# Tuning a nanobody against ferrous iron transport protein A

The target is ferrous iron transport protein A from Flavobacterium: MSEYNASILKKGQSAQITDINIDEIPLKLIEMGCLPGNDIELIQIAPMGDPLFFNVNDSKVAIRKKTASAIYINQESIK

The starting nanobody, numbered sequentially like the target: QVQLQESGGGLVQAGGSLRLSCAVSGITFSGAYLYWYRQAPGKQRELVAIIAKNNSTKYADSAKGRFTISRDNTKNTVYLQMDNLKPEDTAVYYCNATYNLQKYWGQGTQVTVSS

A model of the two together, with the target as the first chain:
């Protein structure tokens, strides 16, 4: 289990996706670009702390924290 | 040099079946995510099916229950079994791979389903 996933990003950080648990990720997110090799950027956190608003492949998408934890990232790529 | 070569397309009657194959070279196949996409005339390319490195699969709604993606790591080949074909399945079908965070595309194979 990877401890580095999209749910750990801070506002304004981006990282490269390395893997996904496709059983936990809605197909719509995969179609929008939540796939290995693409970047994911945390734009904003909702006032209650969930969902998280990401930029993926030039698309803005709201992803709940639990779902974001199934989008694995390269810790060395966090910037 | 990475190569993806689709085959198995053709003309088929509605209700029929086809099996598409995509032979992959130039990568460590077992470490790749494999995809089938399709593009019908005048339409955007759409994802049909995905198979992850661990063999987990996911299908577009239009494909569920009729299409099956599979892979054979000993032959470096990904397949799309298409059953109960309909005229709306007519499209160019593309093999796609993600390996080492890079994306590779095949040239496509035509599938035509007549009524």
């Amino acid at each position: 289990m990877s401890e580095y996933n999209a749910s750990i990003l801070k506002k304004g950080q981006s990282a490269q996706i390395t893997d996904i648990n496709i059983d936990e990720i809605p197909l719509k997110l995969i179609e929008m670009g939540c796939l290995p090799g693409n970047d994911i950027e945390l734009i904003q956190i909702a006032p209650m702390g969930d969902p998280l608003f990401f930029n993926v492949n030039d698309s803005k998408v709201a992803i709940r924290k639990k779902t974001a934890s199934a989008i694995y990232i390269n810790q060395e790529s966090i910037k | 040099q990475v190569q993806l070569q689709e085959s198995g397309g053709g003309l088929v009657q509605a209700g029929g079946s086809l099996r598409l194959s995509c032979a992959v070279s130039g990568i460590t196949f077992s470490g790749a995510y494999l995809y089938w996409y399709r593009q019908a005339p005048g339409k955007q390319r759409e994802l049909v099916a995905i198979i992850a490195k661990n063999n987990s699969t996911k299908y577009a709604d239009s494909a569920k229950g009729r299409f099956t993606i599979s892979r054979d790591n000993t032959k470096n080949t990904v397949y799309l079994q298409m059953d109960n074909l309909k005229p709306e399945d007519t499209a160019v079908y593309y093999c796609n791979a993600t390996y080492n965070l890079q994306k590779y595309w095949g040239q496509g194979t035509q599938v035509t389903v007549s009524s």

All structures and changes in binding described here are computed, and none has been confirmed by measurement.

## The CDR1 and CDR2 face

If Tyr33Phe were adopted in CDR1, would it be worth keeping? Not especially; predicted binding barely changes. Tyrosine hydrogen-bonds to target Asp19 and the backbone of target Ile20. Phenylalanine loses those bonds but still packs against both residues and target Pro36, while binder Lys103 gains a hydrogen bond to target Asn38. The hydroxyl appears dispensable. The starting design remains the incumbent, the best design so far, on which each variant is built.

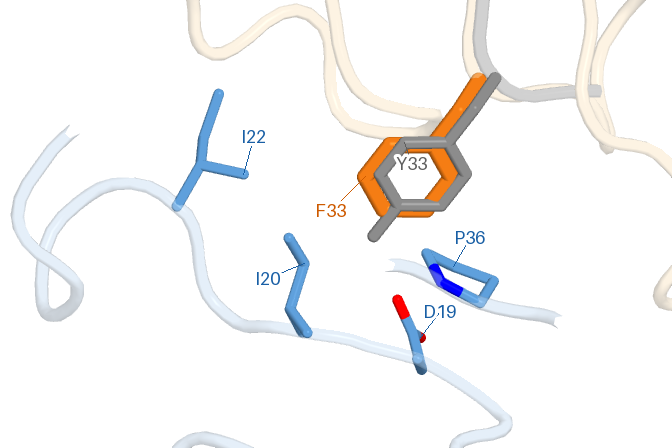
Tyr33Phe beside target Asp19, Ile20, Ile22 and Pro36, with the old side chain gray, the new one orange and target residues blue. Only one of the repeated predictions is pictured each time, with dashes for its possible hydrogen bonds; the text goes by what most predictions agree on, which may be fewer bonds.

Does binding get worse or better with Ser56Ile + Lys58Leu + Leu101Thr? Far worse, most likely. In the incumbent's CDR2, Ser56 touches target Ile22, and Lys58 hydrogen-bonds to the backbone of target Ile22 and Ile25 while lying against Ile22, Leu27 and Ile30. Leucine cannot supply such bonds. In CDR3, Leu101 covers target Gln16, Thr18, Pro36 and Gly37. The variant has no reliable modelled placement, so the damage cannot be traced to one substitution.

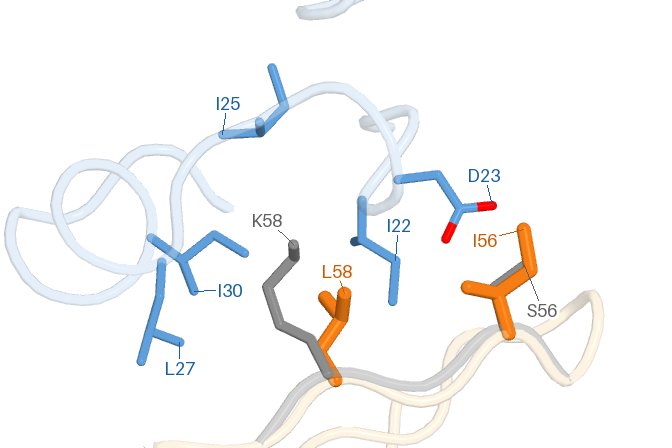
Lys58Leu and Ser56Ile laid onto the incumbent's pose, near target Ile22, Ile25, Leu27 and Ile30.

In what direction, if any, would Tyr33Ala + Ser56Arg + Lys58Ser move binding? Sharply downward, by prediction. Again the complex cannot be modelled with confidence. Removing the ring at 33, enlarging 56 and shortening 58 disturbs the binder's hold on the target stretch from Asp19 to Ile30, and any of these changes could be responsible.

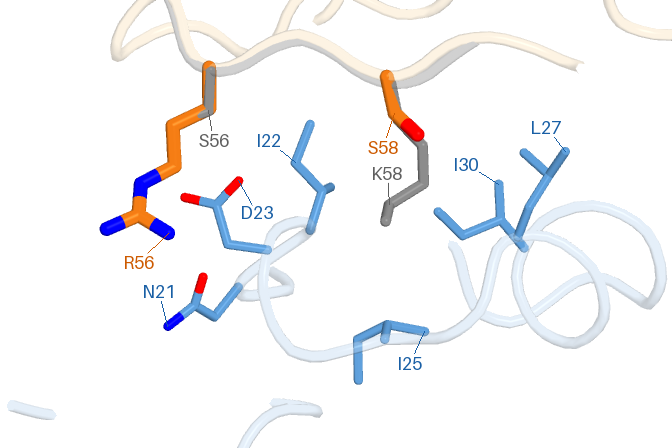
Lys58Ser and Ser56Arg laid onto the incumbent's pose, near target Ile22, Asp23, Ile25 and Leu27.

## CDR3 and its surroundings

Would ordering Leu101Asn give me a better binder than I have now? No, the prediction is an equivalent one, and the incumbent stays. Asparagine gives up leucine's packing on target Thr18 and Pro36, keeps touching target Gln16 and Gly37, and hydrogen-bonds to Gln16. The polar contact plausibly offsets the lost packing.

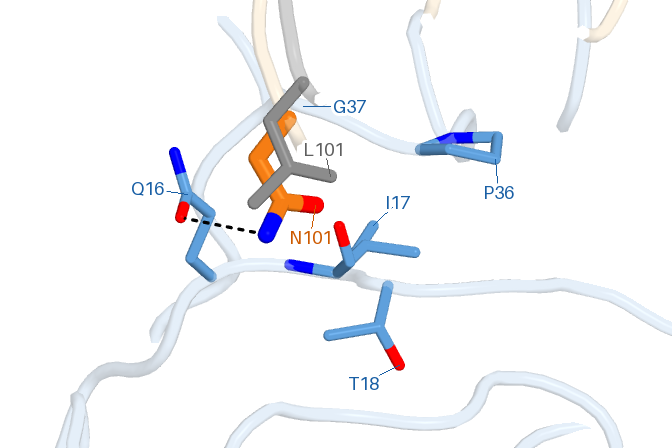
Leu101Asn beside target Gln16, Thr18, Pro36 and Gly37.

Would Lys103Gln, also in CDR3, be worth keeping? Yes, computed binding improves, and this variant becomes the incumbent. Lysine only grazes target Leu35, Pro36 and Asn38, and glutamine just brushes Leu35 and Asn38. The larger changes lie elsewhere: binder framework residue Leu47 now packs on target Leu27 and Ile30, and its backbone hydrogen-bonds to target Glu31. Binder Tyr33 leaves target Pro36, and binder Lys58 leaves target Ile30. The shorter, neutral side chain may let the nanobody settle against the target's helix.

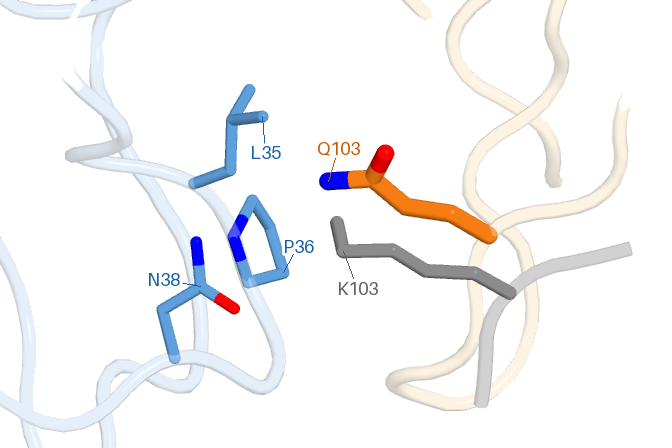
Lys103Gln beside target Leu35, Pro36 and Asn38.

Does binding get worse or better with Tyr35Asp + Ser56Pro + Leu101Ala? Much worse, most likely. Aspartate in CDR1 hardly reaches target Leu35, where tyrosine packs. Proline still touches target Ile22 but loses the hydrogen bond that serine now makes to target Asp23. Alanine keeps target Gly37 but not Thr18 or Pro36. Each substitution sheds something, and the return of binder Tyr33 to target Pro36 does not appear to compensate.

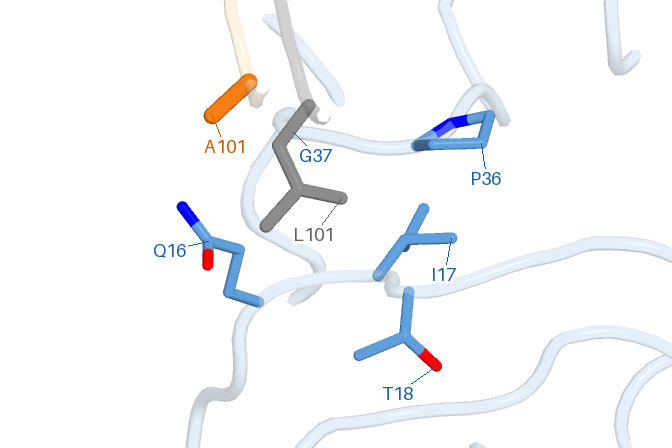
Leu101Ala beside target Thr18, Pro36 and Gly37.

## Around target Asp19 and Ile22

Which way, if any, would Ala52Thr in CDR2 move binding? Downward, in the prediction. Both side chains pack on target Ile22. With threonine, however, binder Lys53 loses its salt bridge to target Asp19, and binder Leu101 lifts off target Pro36 and Gly37. A side chain that branches close to the backbone may nudge the binder out of position.

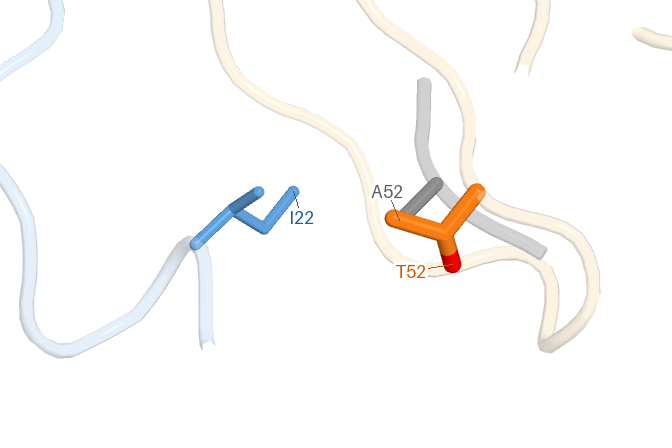
Ala52Thr beside target Ile22.

Would ordering Tyr33Lys + Tyr35Phe + Ile50Leu give me a better binder? No, a worse one is expected. Phenylalanine keeps the contact with target Leu35, and leucine in CDR2 touches target Ile22 as well as Ile30. Lysine forms a salt bridge to target Asp19, but binder Lys53 loses its own, and tyrosine's contacts with target Ile20 and Ile22 disappear. The salt bridge has merely changed hands at the cost of packing, a plausible explanation that this combination cannot isolate.

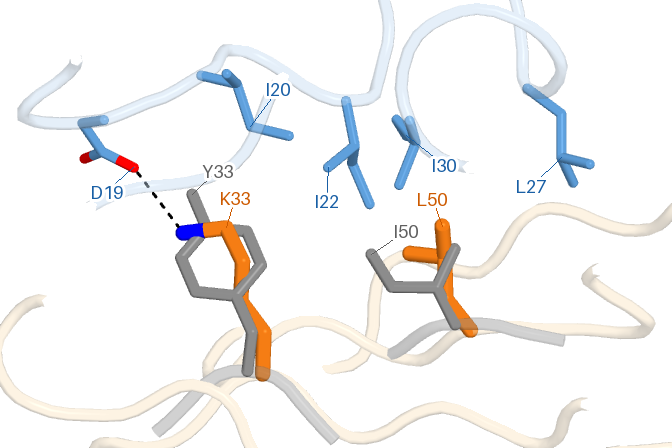
Tyr33Lys and Ile50Leu near target Asp19, Ile20, Ile22 and Ile30.

If Ser56Gly + Tyr59Leu + Thr98Asp were adopted, would they be worth keeping? No, predicted binding declines steeply. Glycine loses the hydrogen bond to target Asp23 and most of the contact with target Ile22. CDR2 position 59 only skims target Leu27 either way. Aspartate in CDR3 scarcely meets target Pro36, on which threonine packs. Binder Leu47 also loses target Ile30 and Glu31, suggesting a shifted fit, although binder Tyr33 and Lys58 recover their earlier packing.

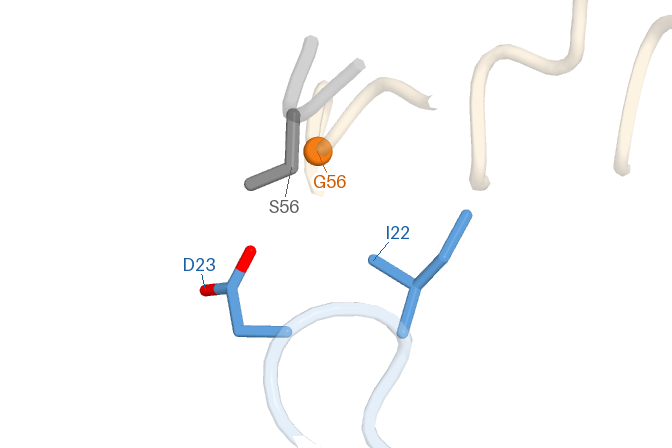
Ser56Gly beside target Ile22 and Asp23.

## The target's Pro36 loop and Asp19 strand

Does binding get worse or better with Thr98Asn? Better, most likely, and the substitution joins Gln103 in the incumbent. Asparagine preserves threonine's packing on target Pro36 and adds a hydrogen bond to that residue's backbone. Proline's backbone can only accept such a bond, so an amide donor of suitable length is a natural partner.

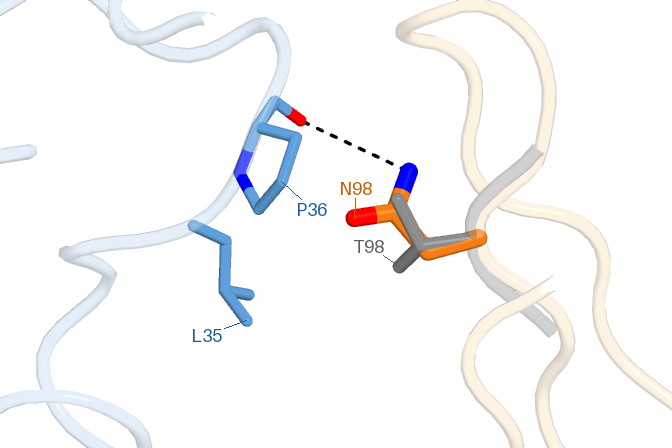
Thr98Asn beside target Leu35 and Pro36.

In what direction, if any, would Lys53Arg in CDR2 move binding? In neither; computed binding stays about level, so lysine stays. Both residues form the salt bridge with target Asp19, which suggests that the charge matters more than the group carrying it.

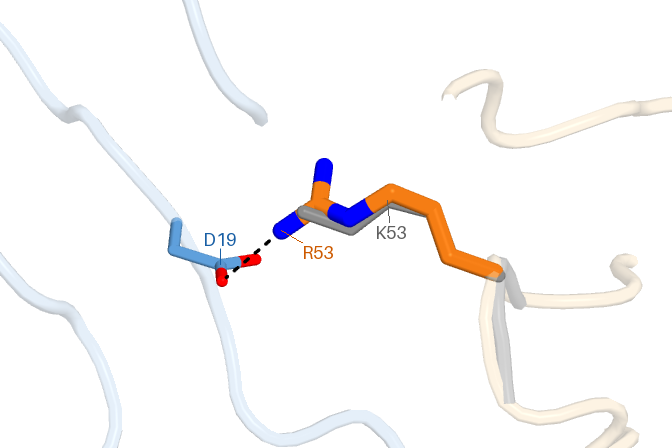
Lys53Arg beside target Asp19.

Would ordering Gln103Tyr give me a better binder? No, a far worse one is predicted. Tyrosine keeps the packing that glutamine now has on target Leu35 and adds a hydrogen bond to the backbone of target Pro36. Yet binder Leu47 loses target Ile30 and Glu31, and binder Tyr33 loses target Ile22, though binder Lys58 regains Ile30. The bulky ring may undo the fit that glutamine allows, so a local gain can cost the interface as a whole.

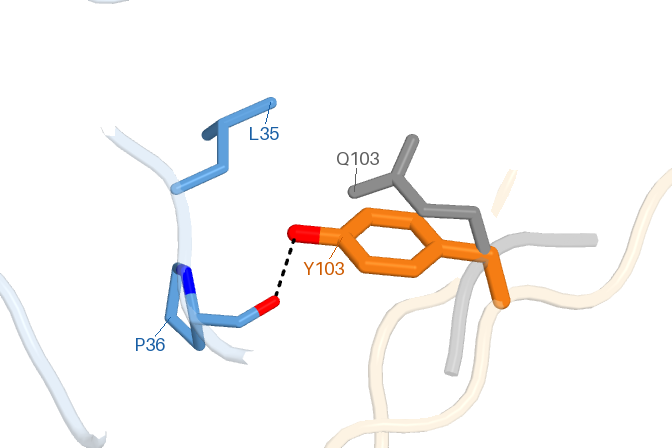
Gln103Tyr beside target Leu35 and Pro36.

Would Tyr33Arg be worth keeping? No, modelled binding falls a long way. Like lysine here, arginine takes over target Asp19 from binder Lys53 and abandons target Ile20 and Ile22. Binder Ala52 and Ser56 also come off target Ile22, and binder Glu46 ends up near the like-charged target Glu31. A new hydrogen bond from binder Gln103 to the backbone of target Pro36 seems small compensation. This substitution stands alone, which strengthens the case against a positive charge at 33.

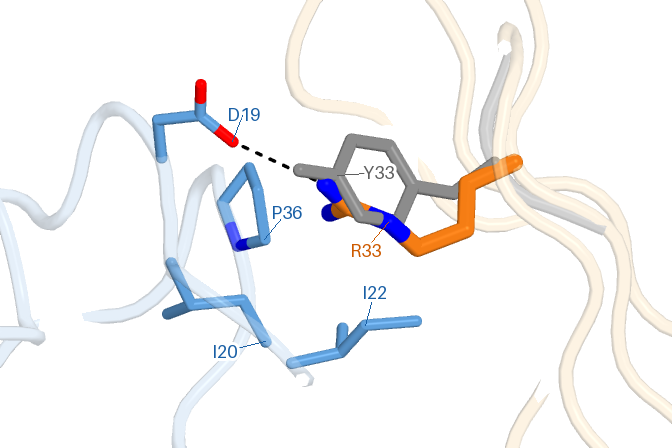
Tyr33Arg beside target Asp19, Ile20, Ile22 and Pro36.

## Across the binder's loops

Does binding get worse or better with Asn55Asp in CDR2? Most likely neither, and the incumbent is unchanged. Neither side chain makes lasting contact with the target, so the added charge probably has little to act on.

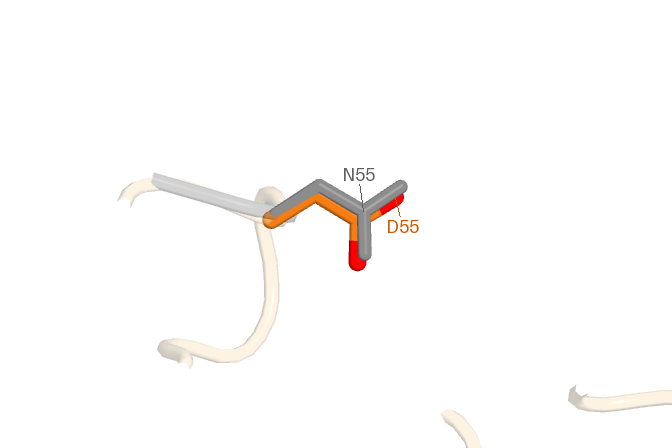
Asn55Asp, with no target residue near enough to be drawn.

Which way, if any, would Tyr33Leu + Ile50Thr + Lys58Tyr move binding? Far downward, by prediction, with no dependable pose to inspect. The substitutions remove the ring against target Ile20 and Ile22, put a polar group where isoleucine meets target Ile30, and replace the lysine that bonds to the target backbone. Their separate effects are unknown.

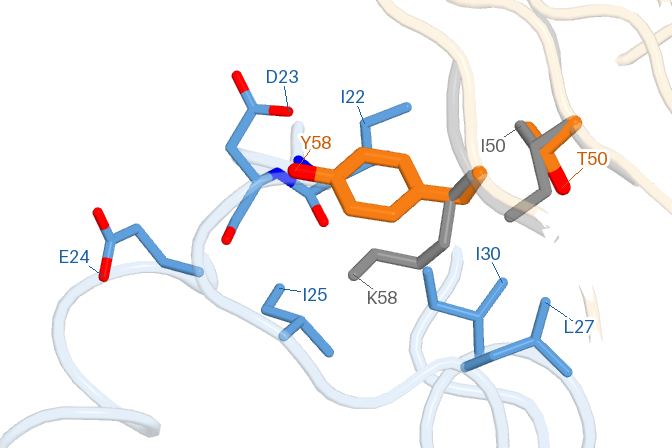
Lys58Tyr and Ile50Thr laid onto the incumbent's pose, near target Ile22, Ile25, Leu27 and Ile30.

Would ordering Leu101Phe give me a better binder? No, a worse one is expected. Both residues pack on target Thr18, Pro36 and Gly37, so the contacts do not explain the decline. Since asparagine is tolerated here, the ring may simply be too bulky.

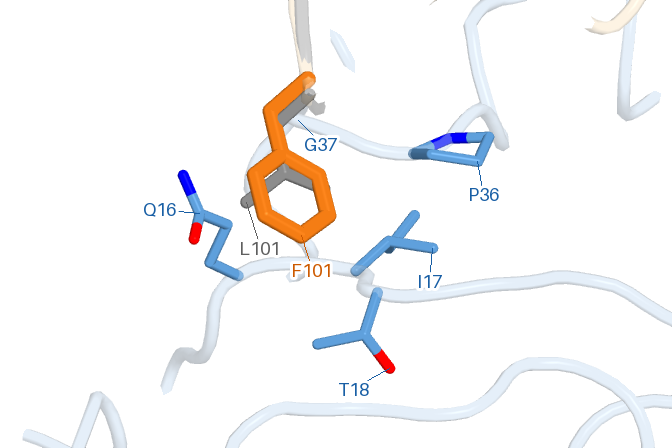
Leu101Phe beside target Thr18, Pro36 and Gly37.

If Tyr35Ser + Ser56Thr + Lys58Leu were adopted, would they be worth keeping? No, predicted binding declines. Serine loses tyrosine's now faint contacts with target Ile30, Leu35 and Pro36. Threonine packs on target Ile22 as serine does, while binder Tyr33 slips off it. Leucine retains lysine's packing on target Ile22 and Leu27 but not its hydrogen bonds to the backbone of Ile22 and Ile25. Those bonds are a likely, though unproven, part of the loss.

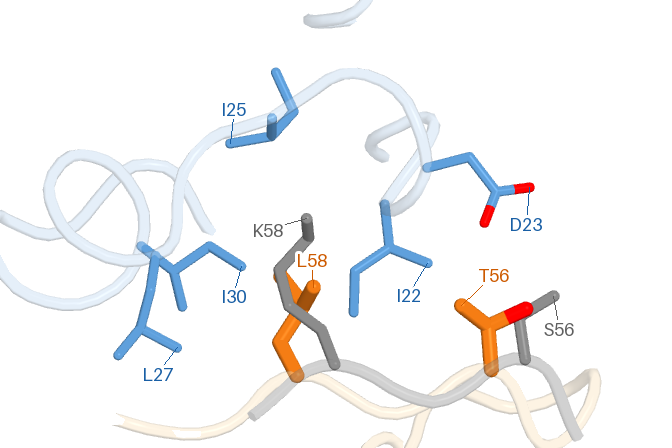
Lys58Leu and Ser56Thr near target Ile22, Asp23, Ile25 and Leu27.

Does binding get worse or better with Tyr33Met + Tyr35Leu + Ala52Asp? Better, most likely, and all three pass into the incumbent. Methionine keeps the packing on target Ile20 but gives up tyrosine's hydrogen bonds and its contact with target Ile22. Leucine only brushes target Ile30 and Leu35, and aspartate packs on Ile22 as alanine does. These contacts do not account for the gain, and no single substitution can take the credit.

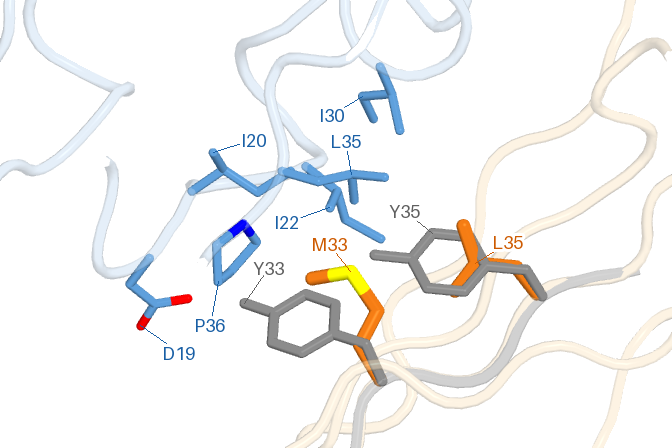
Tyr33Met and Tyr35Leu near target Asp19, Ile20, Ile30 and Leu35.

In what direction, if any, would Asn98Gln move binding? Downward, according to the prediction, so asparagine stays. Glutamine packs on target Leu35 instead of Pro36 and loses the hydrogen bond to Pro36's backbone. Its extra methylene probably carries the amide past its partner.

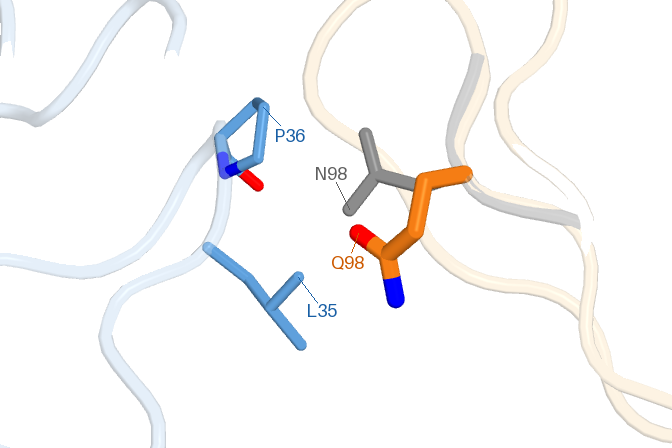
Asn98Gln beside target Leu35 and Pro36.

## What the target wants

The best design carries Tyr33Met + Tyr35Leu + Ala52Asp + Thr98Asn + Lys103Gln. It is predicted to bind far better than the starting nanobody, and its interface is modelled with confidence.

Its sequence is: QVQLQESGGGLVQAGGSLRLSCAVSGITFSGAMLLWYRQAPGKQRELVAIIDKNNSTKYADSAKGRFTISRDNTKNTVYLQMDNLKPEDTAVYYCNANYNLQQYWGQGTQVTVSS

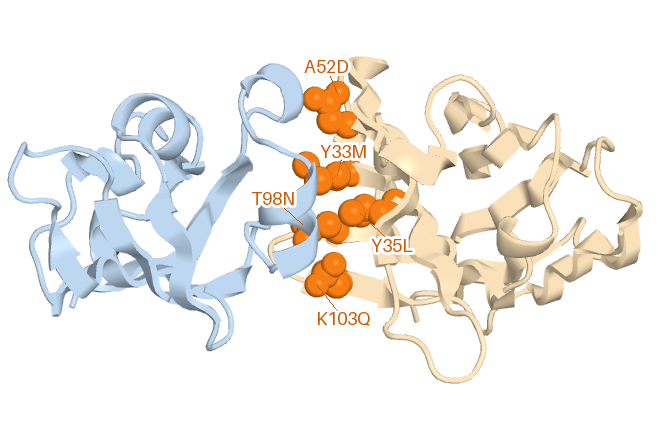
The final complex, with the target pale blue, the binder pale orange and the side chains that differ from the start as orange spheres.

The predictions favor covering the target's hydrophobic patch of Ile22, Leu27 and Ile30 with binder Leu47, Ile50 and Lys58, with Leu47's backbone bonded to target Glu31. Lysine at 58 offers both a chain for packing and a tip that bonds to the target backbone. Every variant replacing it fares worse, though none changes it alone. The same caveat applies to Ser56, which touches target Ile22 and bonds to Asp23.

At the target's Asp19 and Ile20, the predictions favor lysine or arginine at binder position 53 and an uncharged packing residue at 33, such as tyrosine, phenylalanine or methionine. Around target Pro36, they favor asparagine at 98, a medium-sized side chain at 101 and glutamine at 103. Leu35 and Asp52 in the binder are supported only in combination with Met33.

The predictions argue against a competing positive charge at 33, threonine at 52, a longer amide at 98, and aromatic rings at 101 or 103. They also warn against gaining a local contact at the expense of the Lys53 salt bridge or of Leu47's seat on the target helix.